# Designing a minibinder for a SoxY domain

The target is an Ig-like SoxY domain-containing protein from Gammaproteobacteria.

Target sequence: MNRRNFLKKSFLTAAVFATTASLLVIPKKTFAAWPKKSFDITDLGESIKSVYGHNDTTETTKVKLKAPDIAENGAIVPINIKTSLKNVESIMLFIENNPQPLSSGYNLTSKSVPSIGTRVKMGKTSNVIAAVKSDGKVYTASKEVKVTIGGCGG

Starting binder sequence: MIFRRRIRGRLYRVEVDGNVAYIRYLNGTLVMEIIGNPEWTPPSDDPDERFGLSDLRFEPTDDDQQ

This is the structural model for those sequences.
């Protein structure tokens, strides 16, 4: 009878752990334990890849990005994002020329309207990039915001 | 920190944990999560300003606890 020596090690471990590991852990808080790595990334493409697992994006006019043409105070730049895209999973805001481009993120549910407003710091003139994940695909809109010398004091 | 906030006429439960905010109906149902990069968002002691709460919009429904 060899059930103790050979069977006890393998058949419970292989089936249960694989199932448990893939089902329970990942979706709990997409932001709460955001690795500091995502906020510390200095390259725009790598920042996007850190958030989504890829950086394949599609520009669309269905993402509406509102930002000033000229920010007179770079310490407080108002940004609004809304979209007509359906089934929006998240909205992310990137500032291309900030030392860390990832500025803020929003995870939505079916109870959220995909319309947000925020304030960001911009260190210098930069494209502001709104990234909207809809039906598993990432869509973008961008706008250049010019930061004046007086606006960099913040 | 957990508090209530009226957002566009309806009352929500808001939980702030560092640079993350969780917006819920009063019954606890999650509505939205918000995170800010603390280095590149304006500092504020007011979570309404930090997270743009007054700019948020949520679907009207008869079955949410308004």
């Amino acid at each position: 009878m060899n059930r103790r020596n050979f069977l006890k090690k393998s058949f419970l471990t292989a089936a249960v752990f694989a199932t448990t590991a893939s089902l329970l852990v990942i979706p709990k808080k997409t932001f709460a334990a955001w690795p500091k790595k995502s906020f510390d990334i200095t390259d725009l493409g790598e920042s996007i890849k850190s958030v989504y697992g890829h950086n394949d994006t599609t520009e669309t006019t269905k993402v509406k990005l509102k930002a000033p043409d000229i920010a007179e105070n770079g310490a407080i730049v108002p940004i609004n994002i809304k979209t007509s895209l359906k089934n929006v999973e998240s909205i992310m805001l990137f500032i291309e020329n900030n030392p860390q481009p990832l500025s803020s993120g929003y995870n939505l549910t079916s109870k959220s309207v995909p319309s947000i407003g925020t304030r960001v710091k911009m260190g210098k003139t930069s494209n502001v990039i709104a990234a909207v994940k809809s039906d598993g695909k990432v869509y973008t809109a961008s706008k250049e915001v010019k930061v004046t010398i007086g606006g960099c004091g913040g | 920190m957990i508090f209530r906030r009226r957002i566009r006429g309806r009352l929500y439960r808001v939980e702030v944990d560092g640079n993350v905010a969780y917006i819920r109906y009063l019954n606890g149902t999650l509505v939205m999560e918000i995170i800010g990069n603390p280095e590149w968002t304006p500092p504020s002691d007011d979570p309404d300003e930090r997270f743009g709460l007054s700019d948020l919009r949520f679907e009207p429904t008869d079955d949410d606890q308004q």

All structures here are computed, and the effect of each change is inferred from those predictions rather than measured.

## The binder's tail

Step 1 changes the binder's Glu59→Asp. This loop glutamate packs against target Lys111 and Val113 and shares a backbone hydrogen bond with Lys111. Predicted binding is unchanged, so the starting design remains the running best. The shorter aspartate gives up the packing but keeps the backbone bond, which suggests that the glutamate's extra reach adds little.

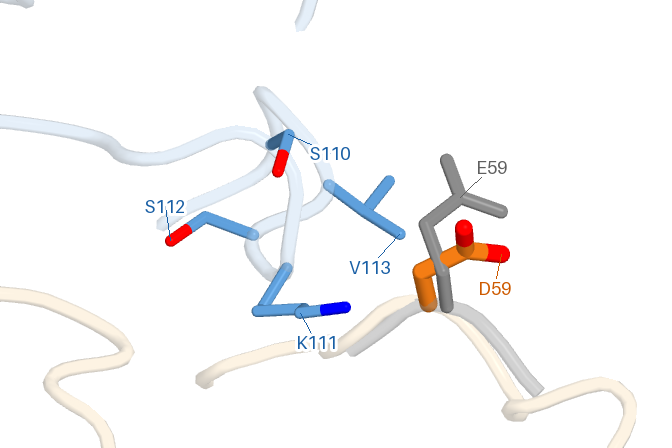
Glu59→Asp beside target Ser110, Lys111, Ser112 and Val113, with the old side chain in gray, the new one in orange and target residues in blue. Dashes in these pictures mark polar contacts in a single prediction; the text counts only contacts that most of the models share.

## The fourth strand and its flanking loops

Step 2 combines Leu30→Glu and Ile35→Val. Binder Leu30, in a loop, only grazes target Thr109. Ile35, in the binder's fourth strand, packs against target Phe31, Trp34, Phe39 and Gly105, and its backbone hydrogen-bonds to Gly105. The pair is computed to be favorable, and both changes enter the running best.

Glu30 now lies against target Phe31, while Val35 keeps the backbone bond and the packing on Trp34 and Phe39. Farther away, binder Phe58 comes into contact with target Ser112. This step alone cannot tell us which change is responsible for the gain.

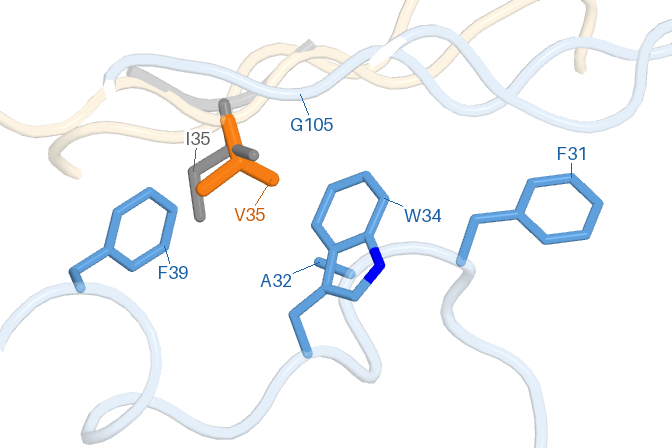
Ile35→Val with target Phe31, Ala32, Trp34, Phe39 and Gly105.

Step 3 is Gly36→Lys, in the same strand. Having no side chain, the glycine makes only glancing contact with target Phe39, Ser103 and Ser104. The modelled interaction gets stronger, and Lys36 is carried forward. The lysine packs along Ser104 and hydrogen-bonds to target Ser104, Tyr106 and Thr118. All of these carry hydroxyl groups, so a long, flexible hydrogen-bond donor probably exploits a polar patch that glycine leaves unused.

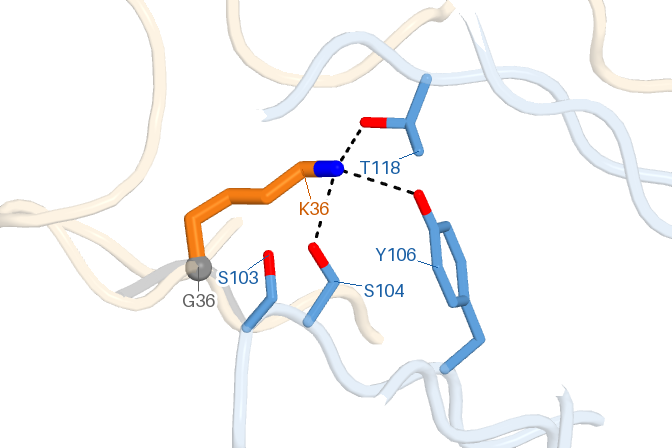
Gly36→Lys, with the old binder laid onto the new pose, beside target Ser103, Ser104, Tyr106 and Thr118.

Step 4 makes the change Val35→Ile, restoring the original residue where valine rests on target Trp34 and Phe39. Predicted binding stays about the same, and the running best keeps valine. Isoleucine regains its packing on target Phe31 and Gly105 to no evident benefit. Either branched, hydrophobic side chain seems to suit this aromatic patch. That points toward Glu30 as the source of the gain in step 2, although Lys36 has since altered the background.

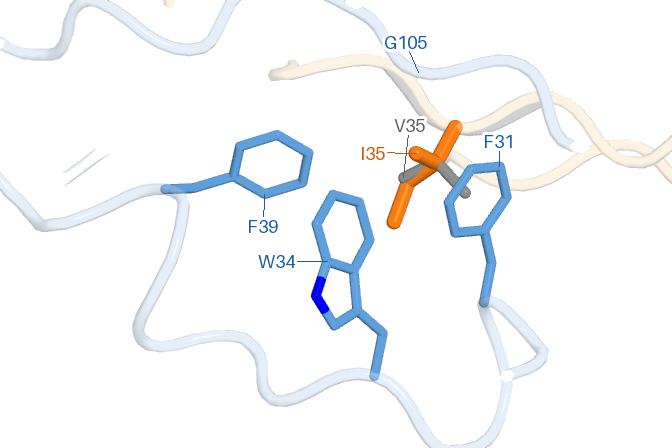
Val35→Ile among target Phe31, Trp34, Phe39 and Gly105.

## Loop contacts with the target's strands and turns

Step 5 introduces Arg57→Thr in the binder's tail, where the arginine packs against target Val113 and bonds to it backbone to backbone. The change is predicted to be harmful, so Arg57 stays. Threonine preserves both contacts, but the neighboring Phe58 comes away from target Ser112. The cost may therefore be indirect, with a short, branched residue altering how the loop lies.

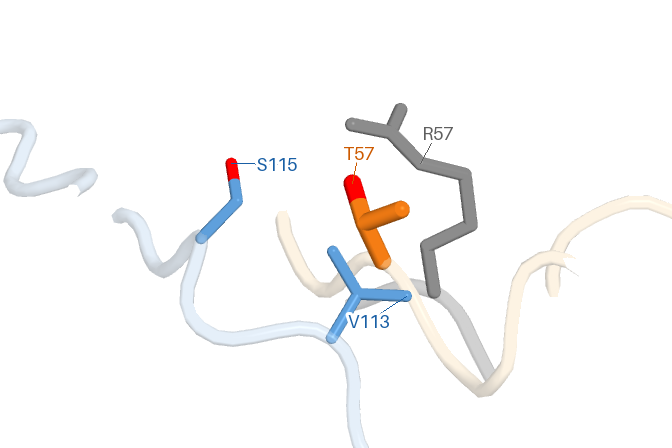
Arg57→Thr near target Val113 and Ser115.

Step 6 is Asn37→Asp, just past the end of the binder's fourth strand. The asparagine packs on target Phe39 and Ser103, shares a backbone hydrogen bond with Ser103, and uses its side chain to bond to the backbone of Leu102. Predicted binding is greatly reduced, and the change is dropped.

The bond to Leu102 disappears and the whole pose shifts. Binder Lys36 loses its bond to target Tyr106, and binder Trp40 leaves target Asn98 and Pro99. Aspartate has nearly the shape of asparagine, but its charged side chain cannot donate a hydrogen bond. It probably sets a negative charge against a backbone carbonyl that needs a donor.

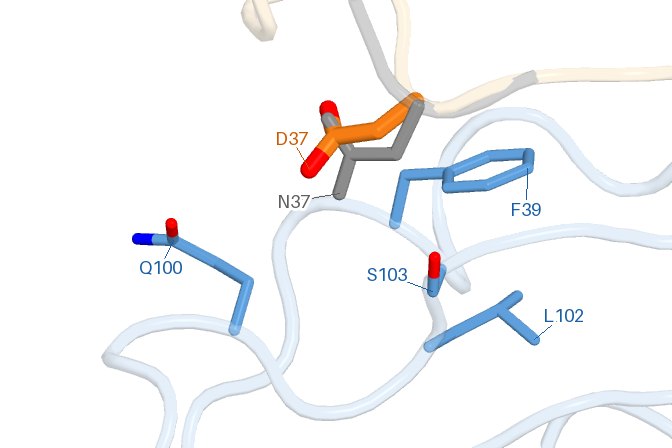
Asn37→Asp with target Phe39, Gln100, Leu102 and Ser103.

Step 7 tries Asn37→Gly, removing the side chain that touches target Phe39, Leu102 and Ser103. The modelled interaction gets weaker, though less so than with aspartate, and Asn37 is retained. Only the backbone bond to Ser103 survives. Together, the two variants suggest that losing the amide has a cost and that putting a charge in its place costs more.

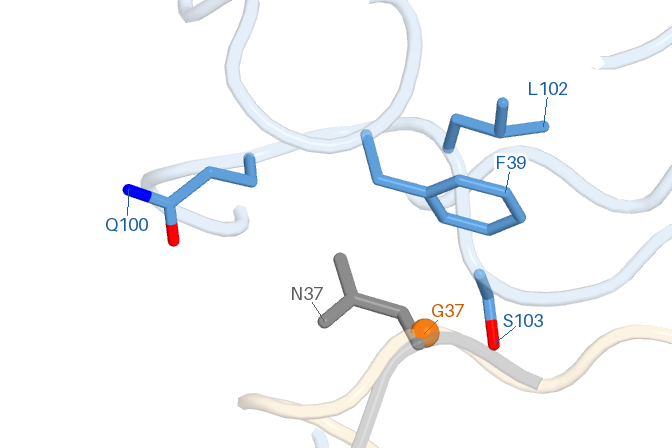
Asn37→Gly beside target Phe39, Gln100, Leu102 and Ser103.

## Along the paired strands

Step 8 changes Lys36→Ala, at the binder residue that hydrogen-bonds to target Ser104, Tyr106 and Thr118. This is computed to be unfavorable, and the lysine stays. Alanine merely brushes Ser103 and Ser104, and the side-chain bonds are gone. Since both glycine and alanine fall short, the advantage of lysine likely comes from its reach and polar tip, rather than from simply replacing a flexible glycine.

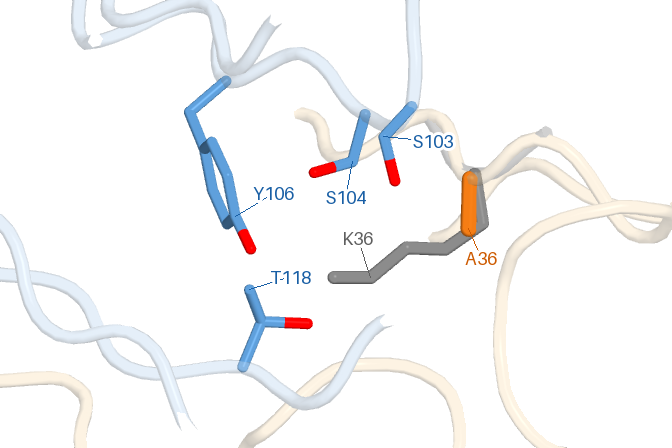
Lys36→Ala facing target Ser103, Ser104, Tyr106 and Thr118.

Step 9 pairs Glu33→Pro with Val35→Lys. Binder Glu33 hydrogen-bonds to target Asn107 through both backbone and side chain, while Val35 sits on target Trp34 and Phe39. The modelled interaction becomes much weaker, and neither change is kept.

Pro33 retains a backbone bond to Asn107 but loses the side-chain bond, and Lys35 still lies on the aromatic rings. Nearby, binder Val31 loses its backbone-to-backbone bond with target Thr109. Proline may distort the strand, and lysine may bring an unwelcome charge to a hydrophobic patch, but their effects cannot be separated here.

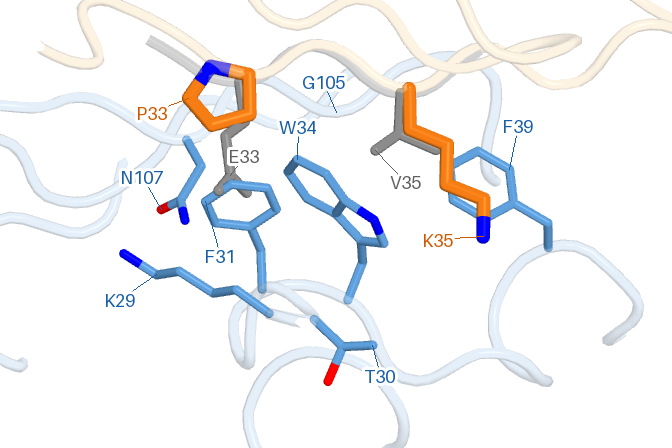
Glu33→Pro and Val35→Lys with target Lys29, Thr30, Phe31, Trp34, Phe39, Gly105 and Asn107.

Step 10 is Val31→Leu, at the start of the binder's fourth strand. The valine packs against target Lys111, and its backbone hydrogen-bonds to Thr109 and Ser112. Predicted binding is improved, and Leu31 joins the running best. Leucine has the same partners as valine, so its own contacts do not explain the gain. Binder Glu30 and Glu33 both pick up packing against target Phe31, however, so this end of the strand may be seated better.

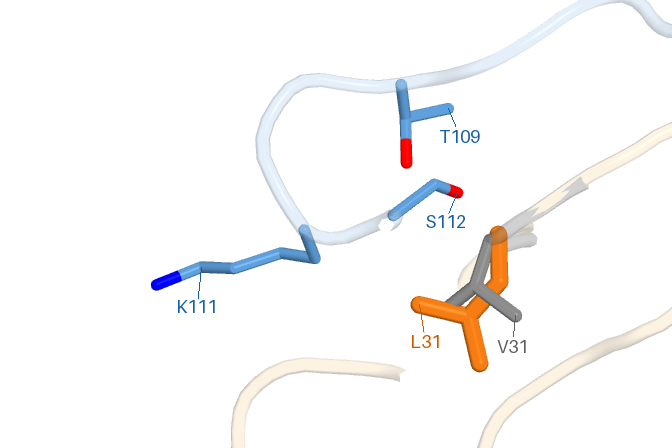
Val31→Leu next to target Thr109, Lys111 and Ser112.

## The surface around target Ser112 and Asn107

Step 11 makes the change Phe58→Ala in the binder's tail, where the ring packs on target Ser112. It is predicted to be very harmful, and Phe58 stays. Alanine makes only faint contact with target Lys111 and Val113, and small gains by other binder residues do not compensate. The penalty is large for so modest a contact, so the ring may also help hold the tail in shape.

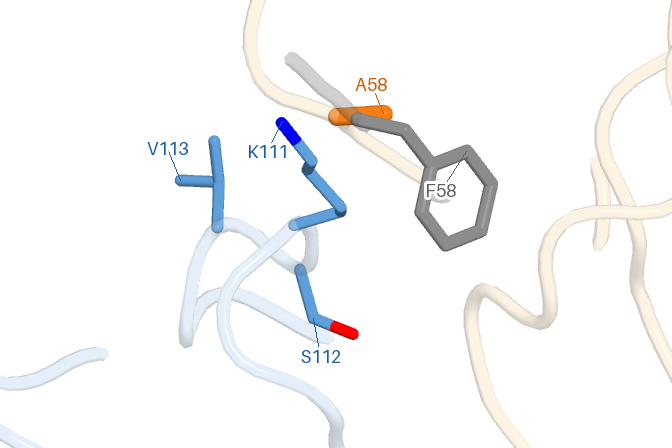
Phe58→Ala near target Lys111, Ser112 and Val113.

Step 12 is Glu33→Phe. In the running best, this glutamate packs on target Phe31 as well as bonding to Asn107. Predicted binding drops sharply, and the change is set aside. The new ring packs against target Trp34 and Asn107, but the hydrogen bonds to Asn107 vanish and the pose shifts. Binder Leu31 also loses its backbone pairing with target Thr109, and binder Tyr25 leaves Lys111. Despite the aromatic neighbors, a bulky ring here appears to disrupt the strand pairing.

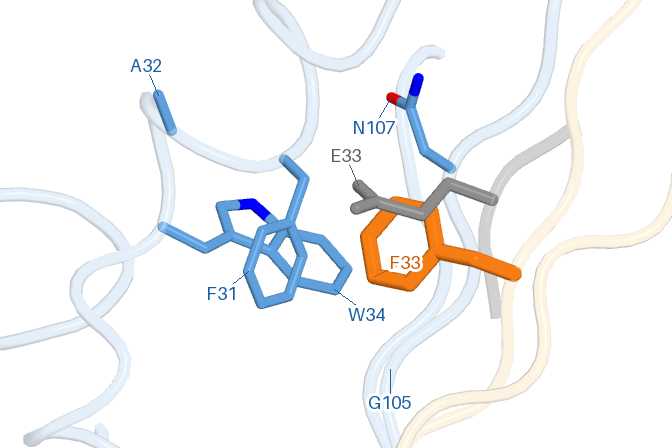
Glu33→Phe among target Phe31, Ala32, Trp34, Gly105 and Asn107.

Step 13 tests Phe58→Trp, enlarging the binder ring that rests on target Ser112. This is computed to be highly unfavorable, and the running best stands. Tryptophan only skims Lys111, Ser112 and Val113, and binder Glu30 loses touch with target Phe31. With both a smaller and a larger residue faring badly, the site seems to call for the particular size and shape of phenylalanine.

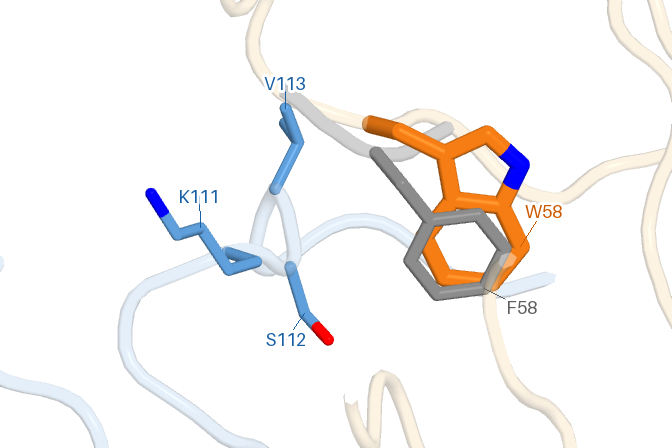
Phe58→Trp beside target Lys111, Ser112 and Val113.

Step 14 combines Glu33→Asn with Phe58→Trp, changing the binder residue that meets target Phe31 and Asn107 along with the one that meets Ser112. The modelled interaction is far weaker, and both changes are discarded. Asn33 keeps the packing on Phe31 and the backbone bond, but lacks the side-chain bond to Asn107. Trp58 again makes little contact. Tryptophan alone causes a large predicted loss, so we learn little about Asn33 except that it offers no rescue.

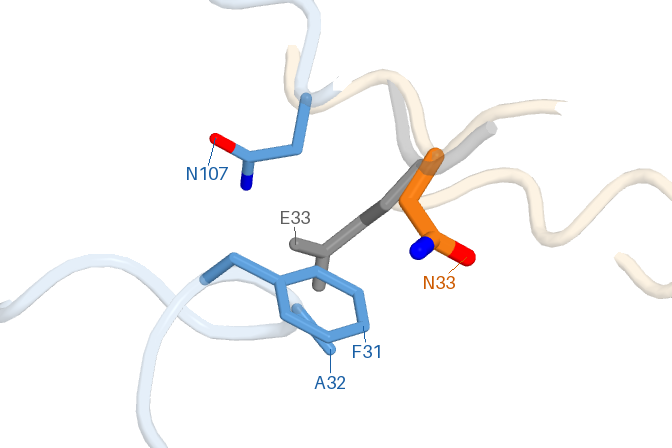
Glu33→Asn with target Phe31, Ala32 and Asn107.

## The target strands at Ser115 to Gly117 and at Asn107

Step 15 changes Leu56→Ala, at a binder loop residue that lightly touches target Ser115 and Ile116. Predicted binding is reduced, so Leu56 remains. Alanine retains only a slight contact with Ser115. Elsewhere, binder Met32 loses its packing on target Leu108, and Lys36 its bond to Tyr106. The leucine may matter more for supporting the surrounding interface than for what it touches directly.

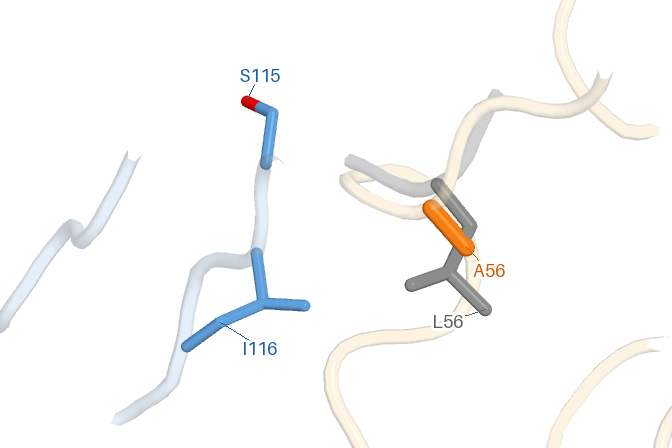
Leu56→Ala near target Ser115 and Ile116.

Step 16 introduces Asp55→Thr, where the binder's aspartate packs against target Gly117. The change is predicted to be harmless but brings no gain, and Asp55 is kept. Threonine preserves the packing and adds a hydrogen bond to the backbone of Gly117. That bond may simply replace one made to water, a reminder that an added contact need not be an advantage.

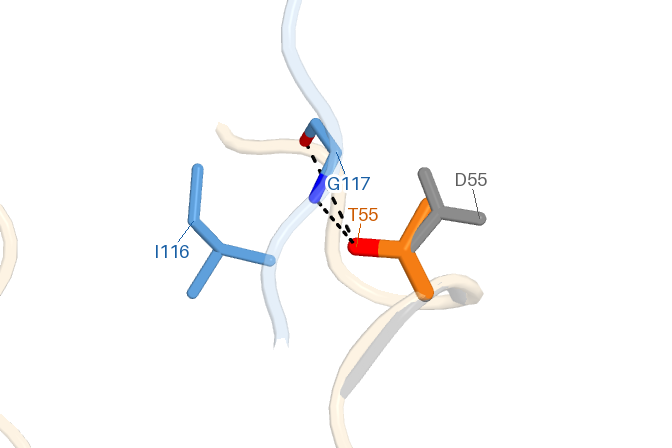
Asp55→Thr beside target Ile116 and Gly117.

Step 17 is Glu33→Gln, at the binder residue that packs on target Phe31 and hydrogen-bonds to Asn107. Predicted binding is essentially unchanged, and the running best keeps glutamate. Glutamine reproduces the packing and both the backbone and side-chain bonds. Length and hydrogen bonding therefore seem to matter more here than negative charge.

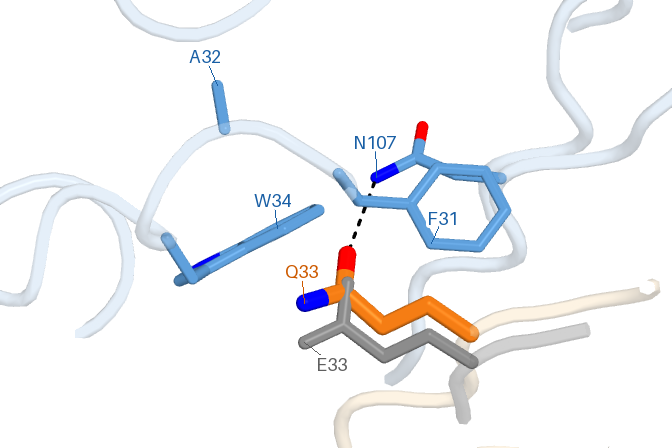
Glu33→Gln with target Phe31, Ala32, Trp34 and Asn107.

## The whole interface

The best design is the one reached in step 10, carrying Leu30→Glu, Val31→Leu, Ile35→Val and Gly36→Lys. Its predicted binding is much improved over the start, and the interface is modelled with confidence.

Final binder sequence: MIFRRRIRGRLYRVEVDGNVAYIRYLNGTELMEIVKNPEWTPPSDDPDERFGLSDLRFEPTDDDQQ

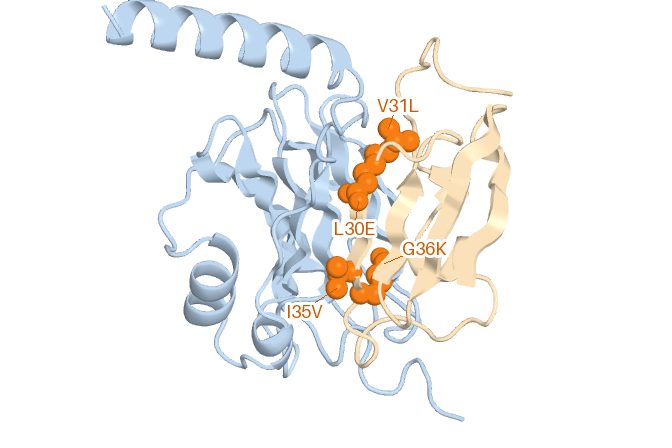
The final complex, with the target in pale blue, the binder in pale orange and the side chains that differ from the start as orange spheres.

The predictions favor a binder that lays a strand along the target, with binder positions 31, 33, 35 and 37 bonding to the backbones of target Thr109, Asn107, Gly105 and Ser103. Along this strand, they prefer leucine to valine at 31, glutamate or glutamine at 33, and valine or isoleucine at 35 against target Trp34 and Phe39. Position 36 does best with lysine reaching the target's hydroxyl groups, and 37 with asparagine bonding to the backbone of target Leu102. Glu30 may help, though it is never tested alone.

Beyond the strand, binder Trp40 and Pro42 pack broadly around target Lys121, but neither is varied. In the tail, the predictions favor keeping Leu56, Arg57 and especially Phe58, while position 55 accepts aspartate or threonine and 59 accepts either acidic residue.

The computed results argue against tiny residues at binder positions 36, 37 and 56, and against threonine at 57. The largest predicted losses, and so the choices most worth avoiding, are aspartate at 37, phenylalanine at 33, Pro33 together with Lys35, and either alanine or tryptophan at 58.